Substitutions in a minibinder against a bacterial HEPN domain-containing protein

Target sequence: MFEELKKQIDAIDGLRDQTAVSGGFARWRKQTEETLKSLYGDESAEVREFTSIYYTPLFLSCRMGDEAFDEAYRNGLEEARTLLSAIVEKVKRRS

Starting binder sequence: SESELERFKRNKLKAGYIIVDYALKKIPIEDEEAKETLEEILRAAKEKDLNDMLIAIAKLFKVNKEIFAKVVEAIMKLAMGEATPEEAFKLLEQ

Co-folded model of the target and the binder:
């Protein structure tokens, strides 16, 4: 059972009002990565897909404001929700 | 193509290392928190962790927008092949 992974999904809504540089987000990202490594191995596609999610703009500009960073952060969280939810759904269907 | 995106990500890592290493060694930075954040960026670049490097750059934005602006312009011009290292270093020195 992927109880810890479900906890990581449930935490995402509470992260939306934080930022990519917050301690809460950093802890969540690390804990989620470790959970996926425990389930699938360090070199798994699941770990690679999760660690490939960006929470900042990929194309940086010296003229960026807060909005660009906030949008990229929230987009990254939604990508994480989609990925982790798909993983959980795949496990459910095997049972 | 996916190989072109991966090359751009690698170029950004290399540029981050080059620019931030130069800034820490050659540019007088009196803002100690900005200096510490640049060290975080450099550490992530050395570890080839693009995601952590970008997060540390986002932290620099919140710590010191003037230093952020100079560093990001230099990194991006170097990463995109729009400046030589010497030209990028001059952007830091403005």
């Amino acid at each position: 059972m992927f109880e810890e992974l479900k906890k990581q999904i449930d935490a995402i809504d509470g992260l939306r009002d934080q930022t990519a540089v917050s301690g809460g987000f950093a802890r969540w990202r690390k804990q989620t990565e470790e959970t996926l490594k425990s389930l699938y191995g360090d070199e798994s596609a699941e770990v690679r897909e999760f660690t490939s999610i960006y929470y900042t703009p990929l194309f940086l500009s010296c003229r960026m404001g807060d909005e660009a960073f906030d949008e990229a952060y929230r987009n990254g969280l939604e990508e994480a929700r989609t990925l982790l939810s798909a993983i959980v759904e795949k496990v459910k269907r095997r049972s | 193509s996916e190989s072109e995106l991966e090359r751009f990500k690698r170029n950004k890592l290399k540029a981050g290392y080059i620019i931030v290493d130069y800034a820490l060694k050659k540019i007088p930075i009196e803002d100690e928190e900005a200096k510490e954040t640049l060290e975080e960026i450099l550490r992530a670049a050395k570890e080839k962790d693009l995601n952590d490097m970008l997060i540390a750059i986002a932290k620099l934005f919140k710590v010191n927008k003037e230093i952020f602006a100079k560093v990001v312009e230099a990194i991006m011009k170097l990463a995109m092949g729009e400046a030589t290292p010497e030209e990028a270093f001059k952007l830091l020195e403005q």

All structures and binding outcomes here were predicted by computation, and none was measured.

1. L54D + F61Y changed the binder's helix 3, where Leu54 lay against target Tyr54, Thr56 and Leu60, and Phe61 against target Met64, Gly65, Asp66 and Phe69. With these substitutions, predicted binding improved, and the variant became the running best. Binder Asp54 hydrogen-bonded to target Tyr54, while the new tyrosine kept most of the ring packing and hydrogen-bonded to the side chain and backbone of target Asp66. These bonds may have outweighed the loss of binder Lys62's salt bridge to Asp66, though neither substitution was tested alone.

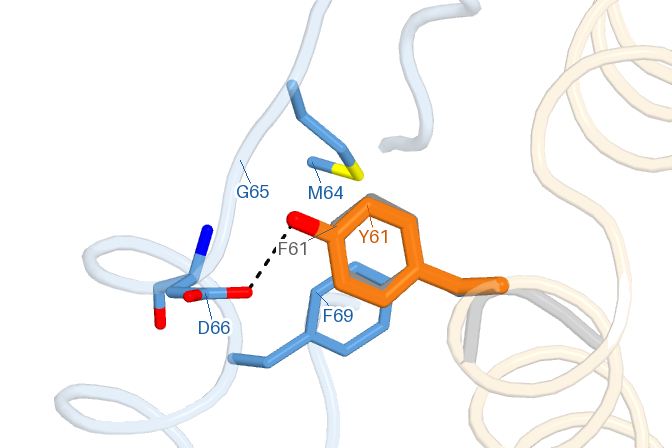
F61Y beside target Met64, Gly65, Asp66 and Phe69, with the old side chain gray, the new one orange and target residues blue. Here and below, any dashes link polar atoms that lie close in one sampled model; the text follows the consensus of the predictions, so the two can differ.

2. F8M + L50K replaced Phe8 in the binder's helix 1, which rested on target loop residues Leu58 and Phe59, and Leu50 in helix 3, which rested on target Tyr54. The computed verdict was a large loss against the running best. The methionine kept only Leu58, and the lysine hardly reached Tyr54. Trading an aromatic ring and a leucine for flexible chains, one charged, probably left this hydrophobic surface poorly covered.

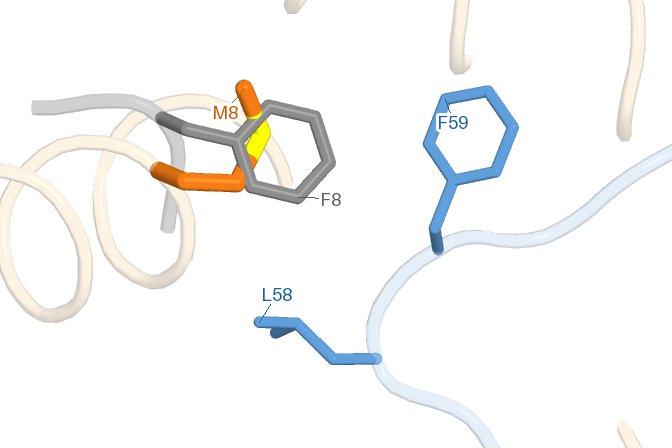
F8M with target Leu58 and Phe59.

3. K12E + D54V + K62L altered three binder contacts: Lys12 hydrogen-bonded to the backbone of target Leu58 and touched Leu60, Asp54 bonded to target Tyr54, and Lys62 lay on target Thr19 and Val21. The substitutions undermined the modelled interaction. Valine packed on target Tyr54, Thr56 and Leu58, but both hydrogen bonds disappeared and the leucine only grazed Val21. Glutamate cannot donate to a backbone carbonyl as lysine can, which may explain part of the drop.

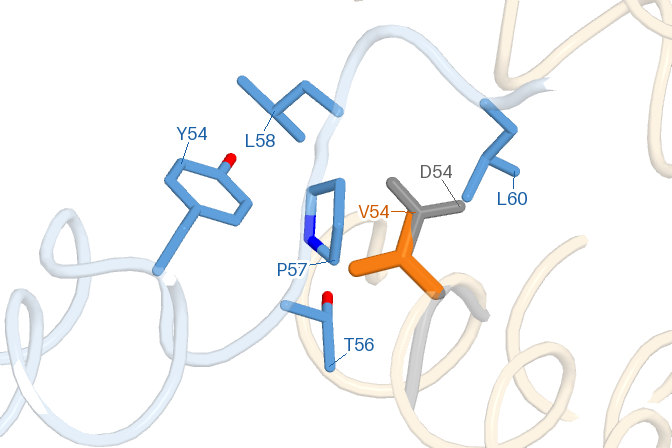
D54V among target Tyr54, Thr56, Leu58 and Leu60.

4. K9E + L50F + D54P involved binder Lys9, which touched target Leu58, and binder Leu50 and Asp54, both against target Tyr54. This variant's predicted affinity was far lower than that of the running best. The glutamate gained a hydrogen bond to Tyr54, but the phenylalanine found no stable partner, the proline packed only on target Thr56, and binder Asn51 lost its hold on target Ile53 and Tyr54. Proline lacks a backbone NH and may have distorted helix 3.

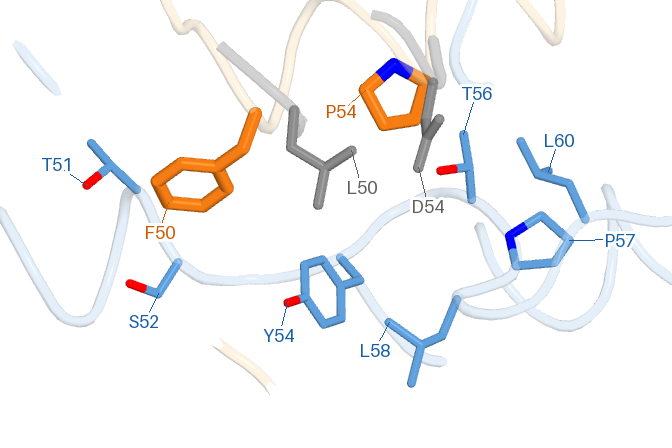
D54P and L50F near target Ser52, Tyr54, Thr56 and Leu58.

5. L50A + F68A + E73R changed binder Leu50, on target Tyr54, and two helix 4 residues: Phe68, on target Met64 and Phe69, and Glu73, which brushed target Cys62. With these applied, expected binding went down sharply. Ala50 scarcely reached the tyrosine, Ala68 had no lasting contact, and Arg73 stayed peripheral. Cutting two hydrophobic side chains back to methyl groups probably left gaps in separate parts of the interface.

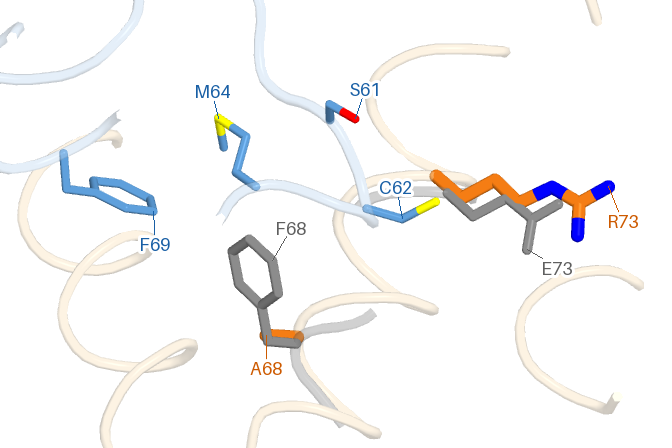
F68A and E73R near target Cys62, Met64 and Phe69.

6. D52E + K62L + F68L replaced binder Asp52, salt-bridged to Arg29 on a target helix, along with Lys62, on target Thr19 and Val21, and Phe68, on target Met64 and Phe69. The combination appeared strongly detrimental to predicted binding. Glutamate preserved the salt bridge, so the leucines were the likelier cause: Leu62 only skimmed Val21, and Leu68 made no consistent contact. Hydrophobicity without enough reach seemed insufficient.

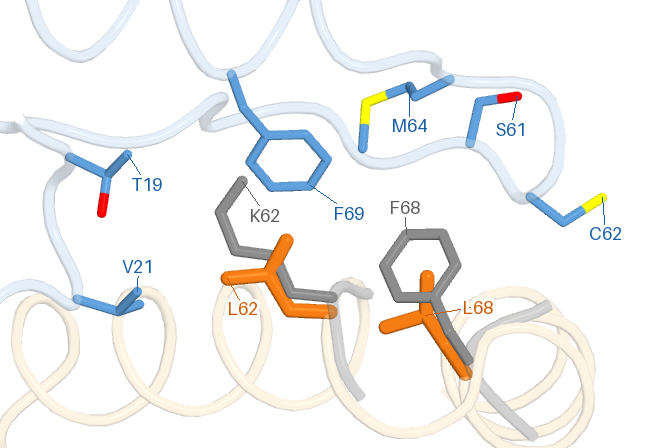
F68L and K62L with target Thr19, Val21, Met64 and Phe69.

7. L50F + F68H + V72Y put rings at binder Leu50 (on target Tyr54), Phe68 (on target Met64 and Phe69) and Val72 (on target Leu60 and Ser61). If these substitutions were made, binding would probably be severely compromised. The binder could not be placed reliably, so its new contacts were unknown. Tyrosine may have been too bulky for the valine's place against the target loop, and histidine too polar for position 68.

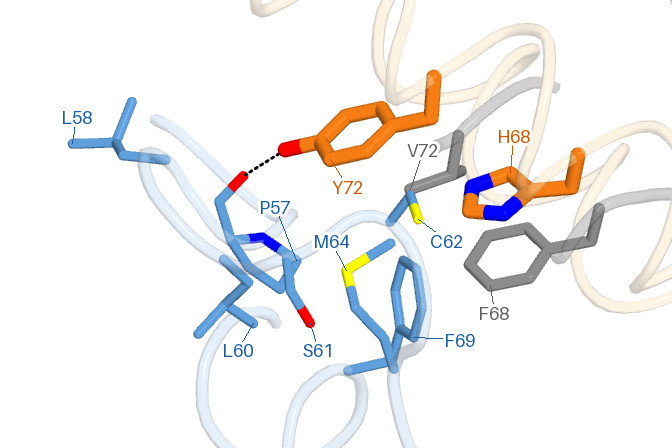
V72Y and F68H near target Leu60, Ser61, Met64 and Phe69.

8. K12I + I57Y changed two binder residues touching target Leu60, with Lys12 also bonding to the backbone of target Leu58. The predicted verdict was a heavy loss. Again no trustworthy binding arrangement emerged. Isoleucine has no side-chain hydrogen-bond donor, and a tyrosine at 57 might have crowded Leu60, but both explanations remained conjecture.

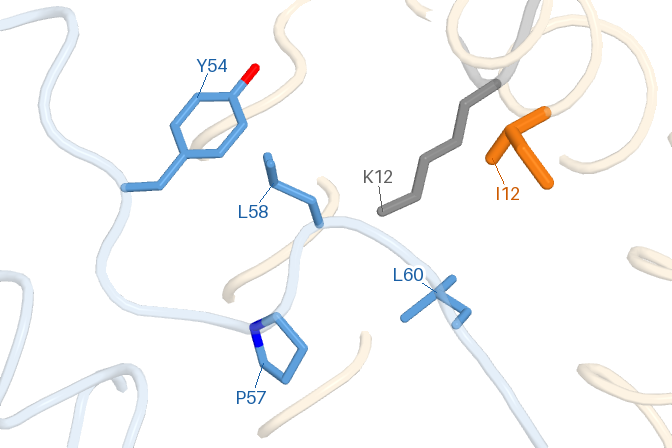
K12I beside target Leu58 and Leu60.

9. K9R + Y61F + K62F affected binder Lys9, on target Leu58, Tyr61, hydrogen-bonded to target Asp66, and Lys62, on target Thr19 and Val21. Owing to these substitutions, the computed interaction was badly weakened. The arginine lay on target Tyr54 instead, Phe62 kept only Val21, and Phe61 packed as in the starting design, without hydrogen bonds. Removing both a hydroxyl and a positive charge near the acidic Asp66 plausibly contributed.

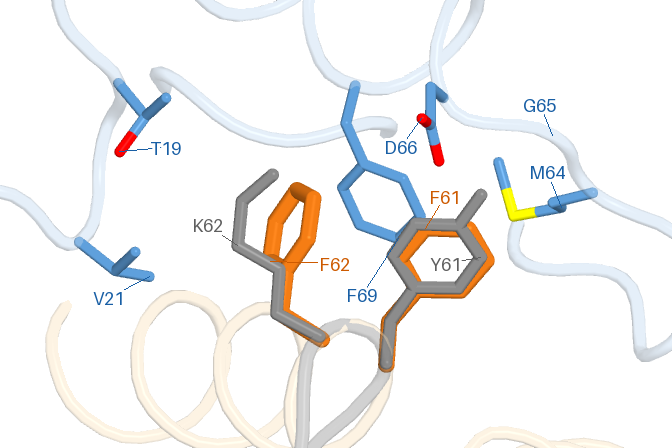
Y61F and K62F with target Thr19, Val21, Asp66 and Phe69.

10. K12Q + D54G + A58H replaced binder Lys12, on target Leu58 and Leu60, Asp54, bonded to target Tyr54, and Ala58, on target Phe69. Predicted affinity was similar to that of the running best, which was kept. Glutamine preserved the backbone bond to Leu58, suggesting that a donor could stand in for the charge. Glycine gave up the Tyr54 bond, perhaps offset by the histidine spanning target Val21 and Phe69 and by binder Ile55 settling on target Ala20 and Val21.

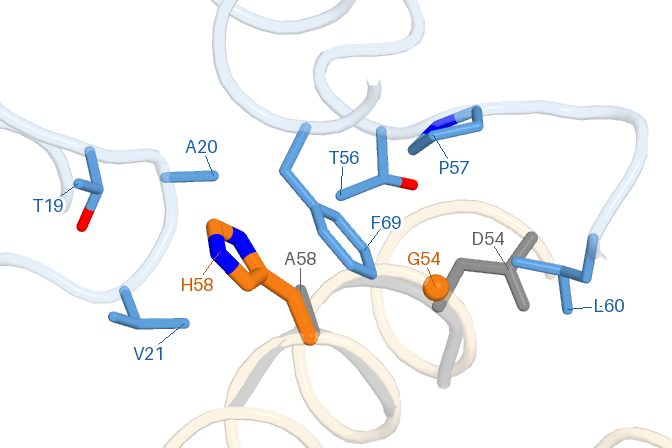
A58H and D54G near target Val21, Thr56 and Phe69.

11. N51P + K62L changed binder Asn51, which bonded to the backbone of target Thr51 and Ile53 and touched Tyr54, and binder Lys62, on target Thr19 and Val21. With this pair applied, modelled binding went down. Proline exchanged the hydrogen bonds for packing on target Ser52 and Tyr54, while leucine retained only Val21. Either could have been responsible, although K62L had also featured in two earlier losses.

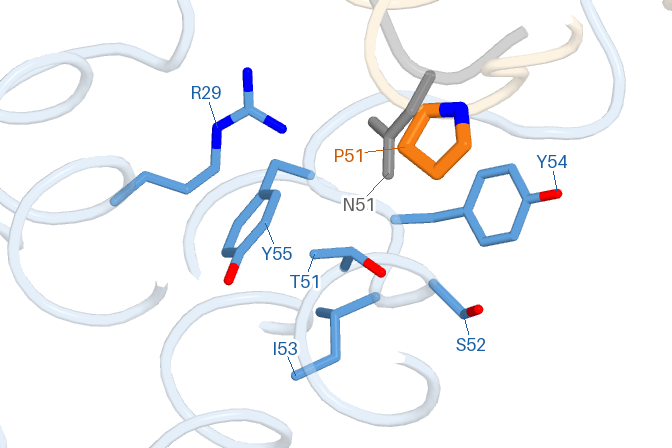
N51P beside target Thr51, Ser52, Ile53 and Tyr54.

12. K59S + K62T + V72Y altered binder Lys59 and Lys62, both on target Val21, and Val72, on target Leu60 and Ser61. The set appeared very harmful to predicted binding. As with the earlier variant carrying V72Y, no dependable complex was obtained. That repetition suggested limited room at position 72, though shortening both lysines could also have uncovered Val21.

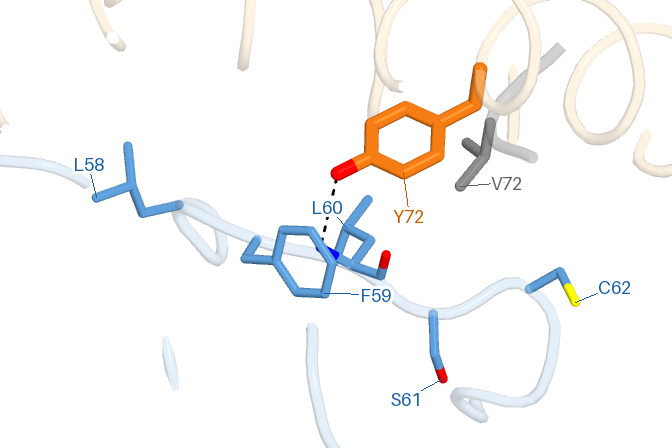
V72Y with target Leu60, Ser61 and Cys62.

13. L5F + A69Y + E73D sat at the interface edge: binder Leu5 brushed target Leu58 and Phe59, Ala69 touched target Cys62, and Glu73 just reached that cysteine. Were these substitutions made, binding would probably be compromised. The tyrosine kept Cys62 and bonded to the backbone of target Met64, but the other two had no steady partners, and binder Lys62 left target Thr19 and Val21. The larger ring may have nudged the binder out of position.

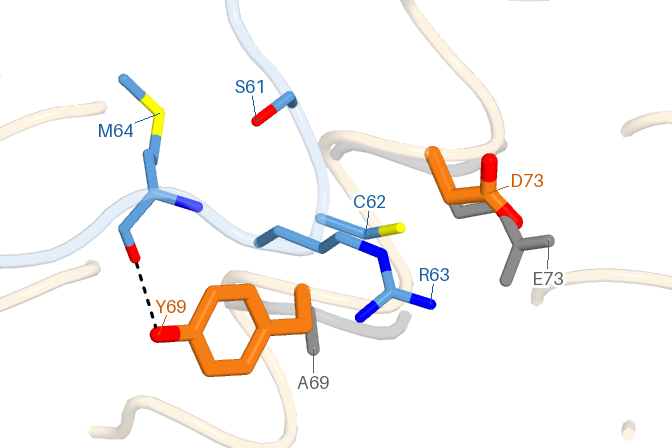
A69Y and E73D near target Cys62 and Met64.

14. Y17D + N51P + D54G replaced binder Tyr17, which had no regular target contact, Asn51, bonded to the backbone of target Thr51 and Ile53, and Asp54, bonded to target Tyr54. The computed verdict was a gain, making this the running best. Proline packed on target Ser52, Ile53 and Tyr54, glycine lightly touched target Thr56, and binder Ile55 gained target Ala20. Proline often suits the start of a helix, and glycine may have allowed a closer approach. Asp17 remained out of contact, so the contacts did not explain any part it played.

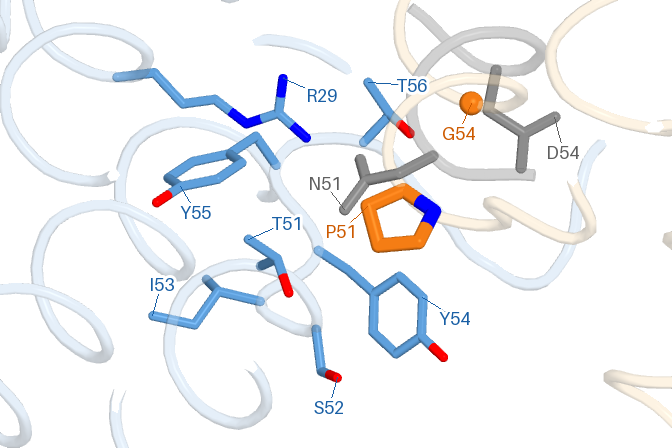
N51P and D54G along target Ser52, Ile53, Tyr54 and Thr56.

15. K12Y + L50W + A69K enlarged binder Lys12, on target Leu58 and Leu60, Leu50, on target Tyr54, and Ala69, which grazed target Cys62. These substitutions undermined the predicted interaction relative to the new running best. Tryptophan covered Tyr54 and Leu58 and the new lysine packed on Cys62, but Tyr12 bonded to Tyr54 instead of the Leu58 backbone. Binder Lys9 and Phe68 also lost contacts, so the added bulk may have displaced useful interactions.

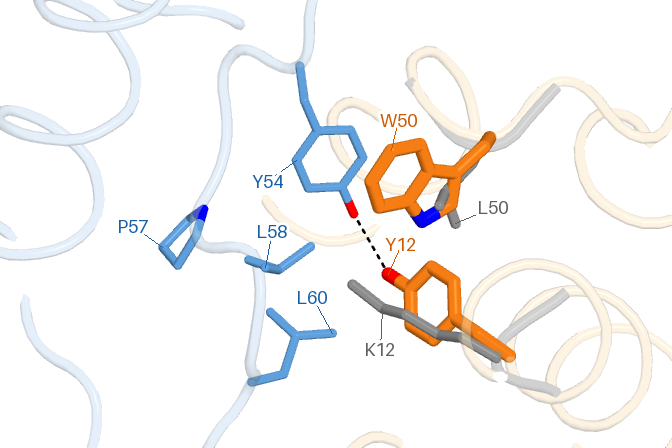
K12Y and L50W with target Tyr54, Leu58 and Leu60.

16. D52Y + F68M + A69S changed binder Asp52, paired with target Arg29, Phe68, on target Cys62, Met64 and Phe69, and Ala69, next to Cys62. Expected affinity was about level with the running best, which stayed in place. The salt bridge vanished, while methionine and serine both packed on Cys62. Binder Tyr61 swapped its bonds to target Asp66 for one to the target Ser61 backbone and also touched Cys62. This rearrangement may have compensated for the lost polar contacts.

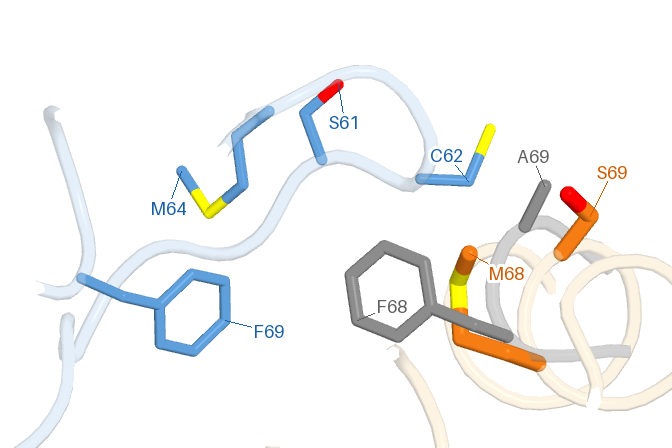
F68M and A69S near target Ser61, Cys62, Met64 and Phe69.

17. I55M + A58S involved the binder's helix 3, where Ile55 rested on target Ala20 and Arg29, and Ala58 on target Phe69. With both applied, predicted binding fell. Methionine kept Arg29 but traded Ala20 for target Phe25, and serine still touched Phe69. The contacts explained little, though serine's weaker preference for helices might have mattered.

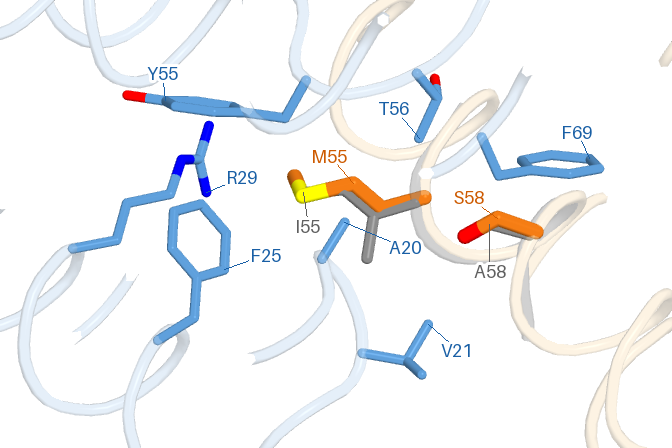
I55M and A58S with target Ala20, Phe25, Arg29 and Phe69.

18. L5I + G54N replaced two lightly engaged binder residues, Leu5 near target Phe59 and Gly54 near target Thr56. The pair appeared highly detrimental to modelled binding. Isoleucine merely brushed target Leu58, and asparagine skimmed target Tyr54, Thr56 and Leu58 without hydrogen bonding. Binder Pro51 lost target Ile53 and binder Ile55 lost target Ala20, suggesting that the added side chain held helix 3 away without supplying the bond aspartate once had.

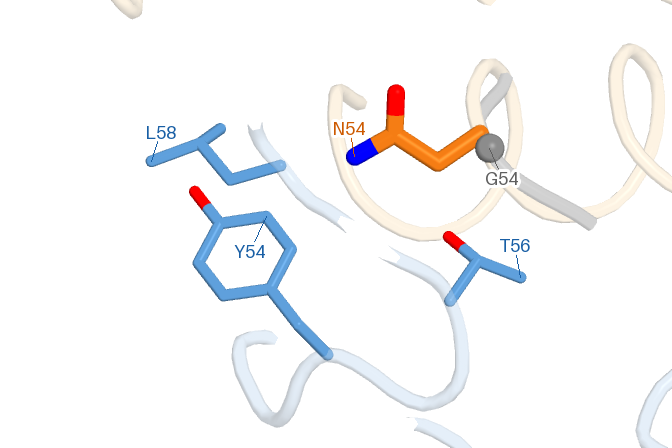
G54N beside target Tyr54, Thr56 and Leu58.

The best design overall came from trial 14 and carried Y17D + N51P + L54G + F61Y relative to the start. It was predicted to bind far better than the starting design, with a confidently modelled interface.

Final binder sequence: SESELERFKRNKLKAGDIIVDYALKKIPIEDEEAKETLEEILRAAKEKDLPDMGIAIAKLYKVNKEIFAKVVEAIMKLAMGEATPEEAFKLLEQ

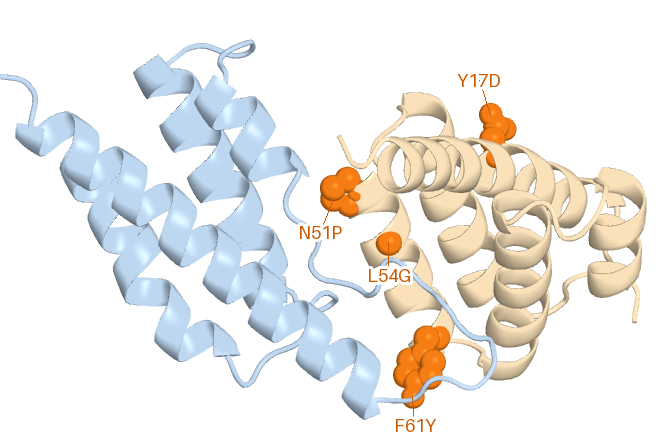
The whole final complex, with the target pale blue, the binder pale orange and side chains differing from the start as orange spheres.

Since substitutions always came in groups, the preferences at single positions remained inferences. Above all, the predictions favored close hydrophobic cover of the target loop around Tyr54, Leu58, Phe59 and Leu60, supplied by binder Phe8, Leu50, Ile57, Val72 and Met76. They also favored a donor at binder position 12, lysine or glutamine, for the target Leu58 backbone. Near the start of helix 3, Pro51 with Gly54 did best, while aspartate at 54 had worked alongside Asn51.

Toward target Asp66 and Phe69, the predictions favored tyrosine at binder position 61 and phenylalanine at 68, with methionine tolerated there in one combination. Binder Ile55 and Lys62 covered target Ala20 and Val21, and the salt bridge from binder Asp52 to target Arg29 seemed dispensable in one variant. The changes to avoid, judging by the predicted losses, were tyrosine at 57 or 72, alanine, leucine or histidine at 68, valine, proline or asparagine at 54, and every replacement tried for Leu50 or Lys62.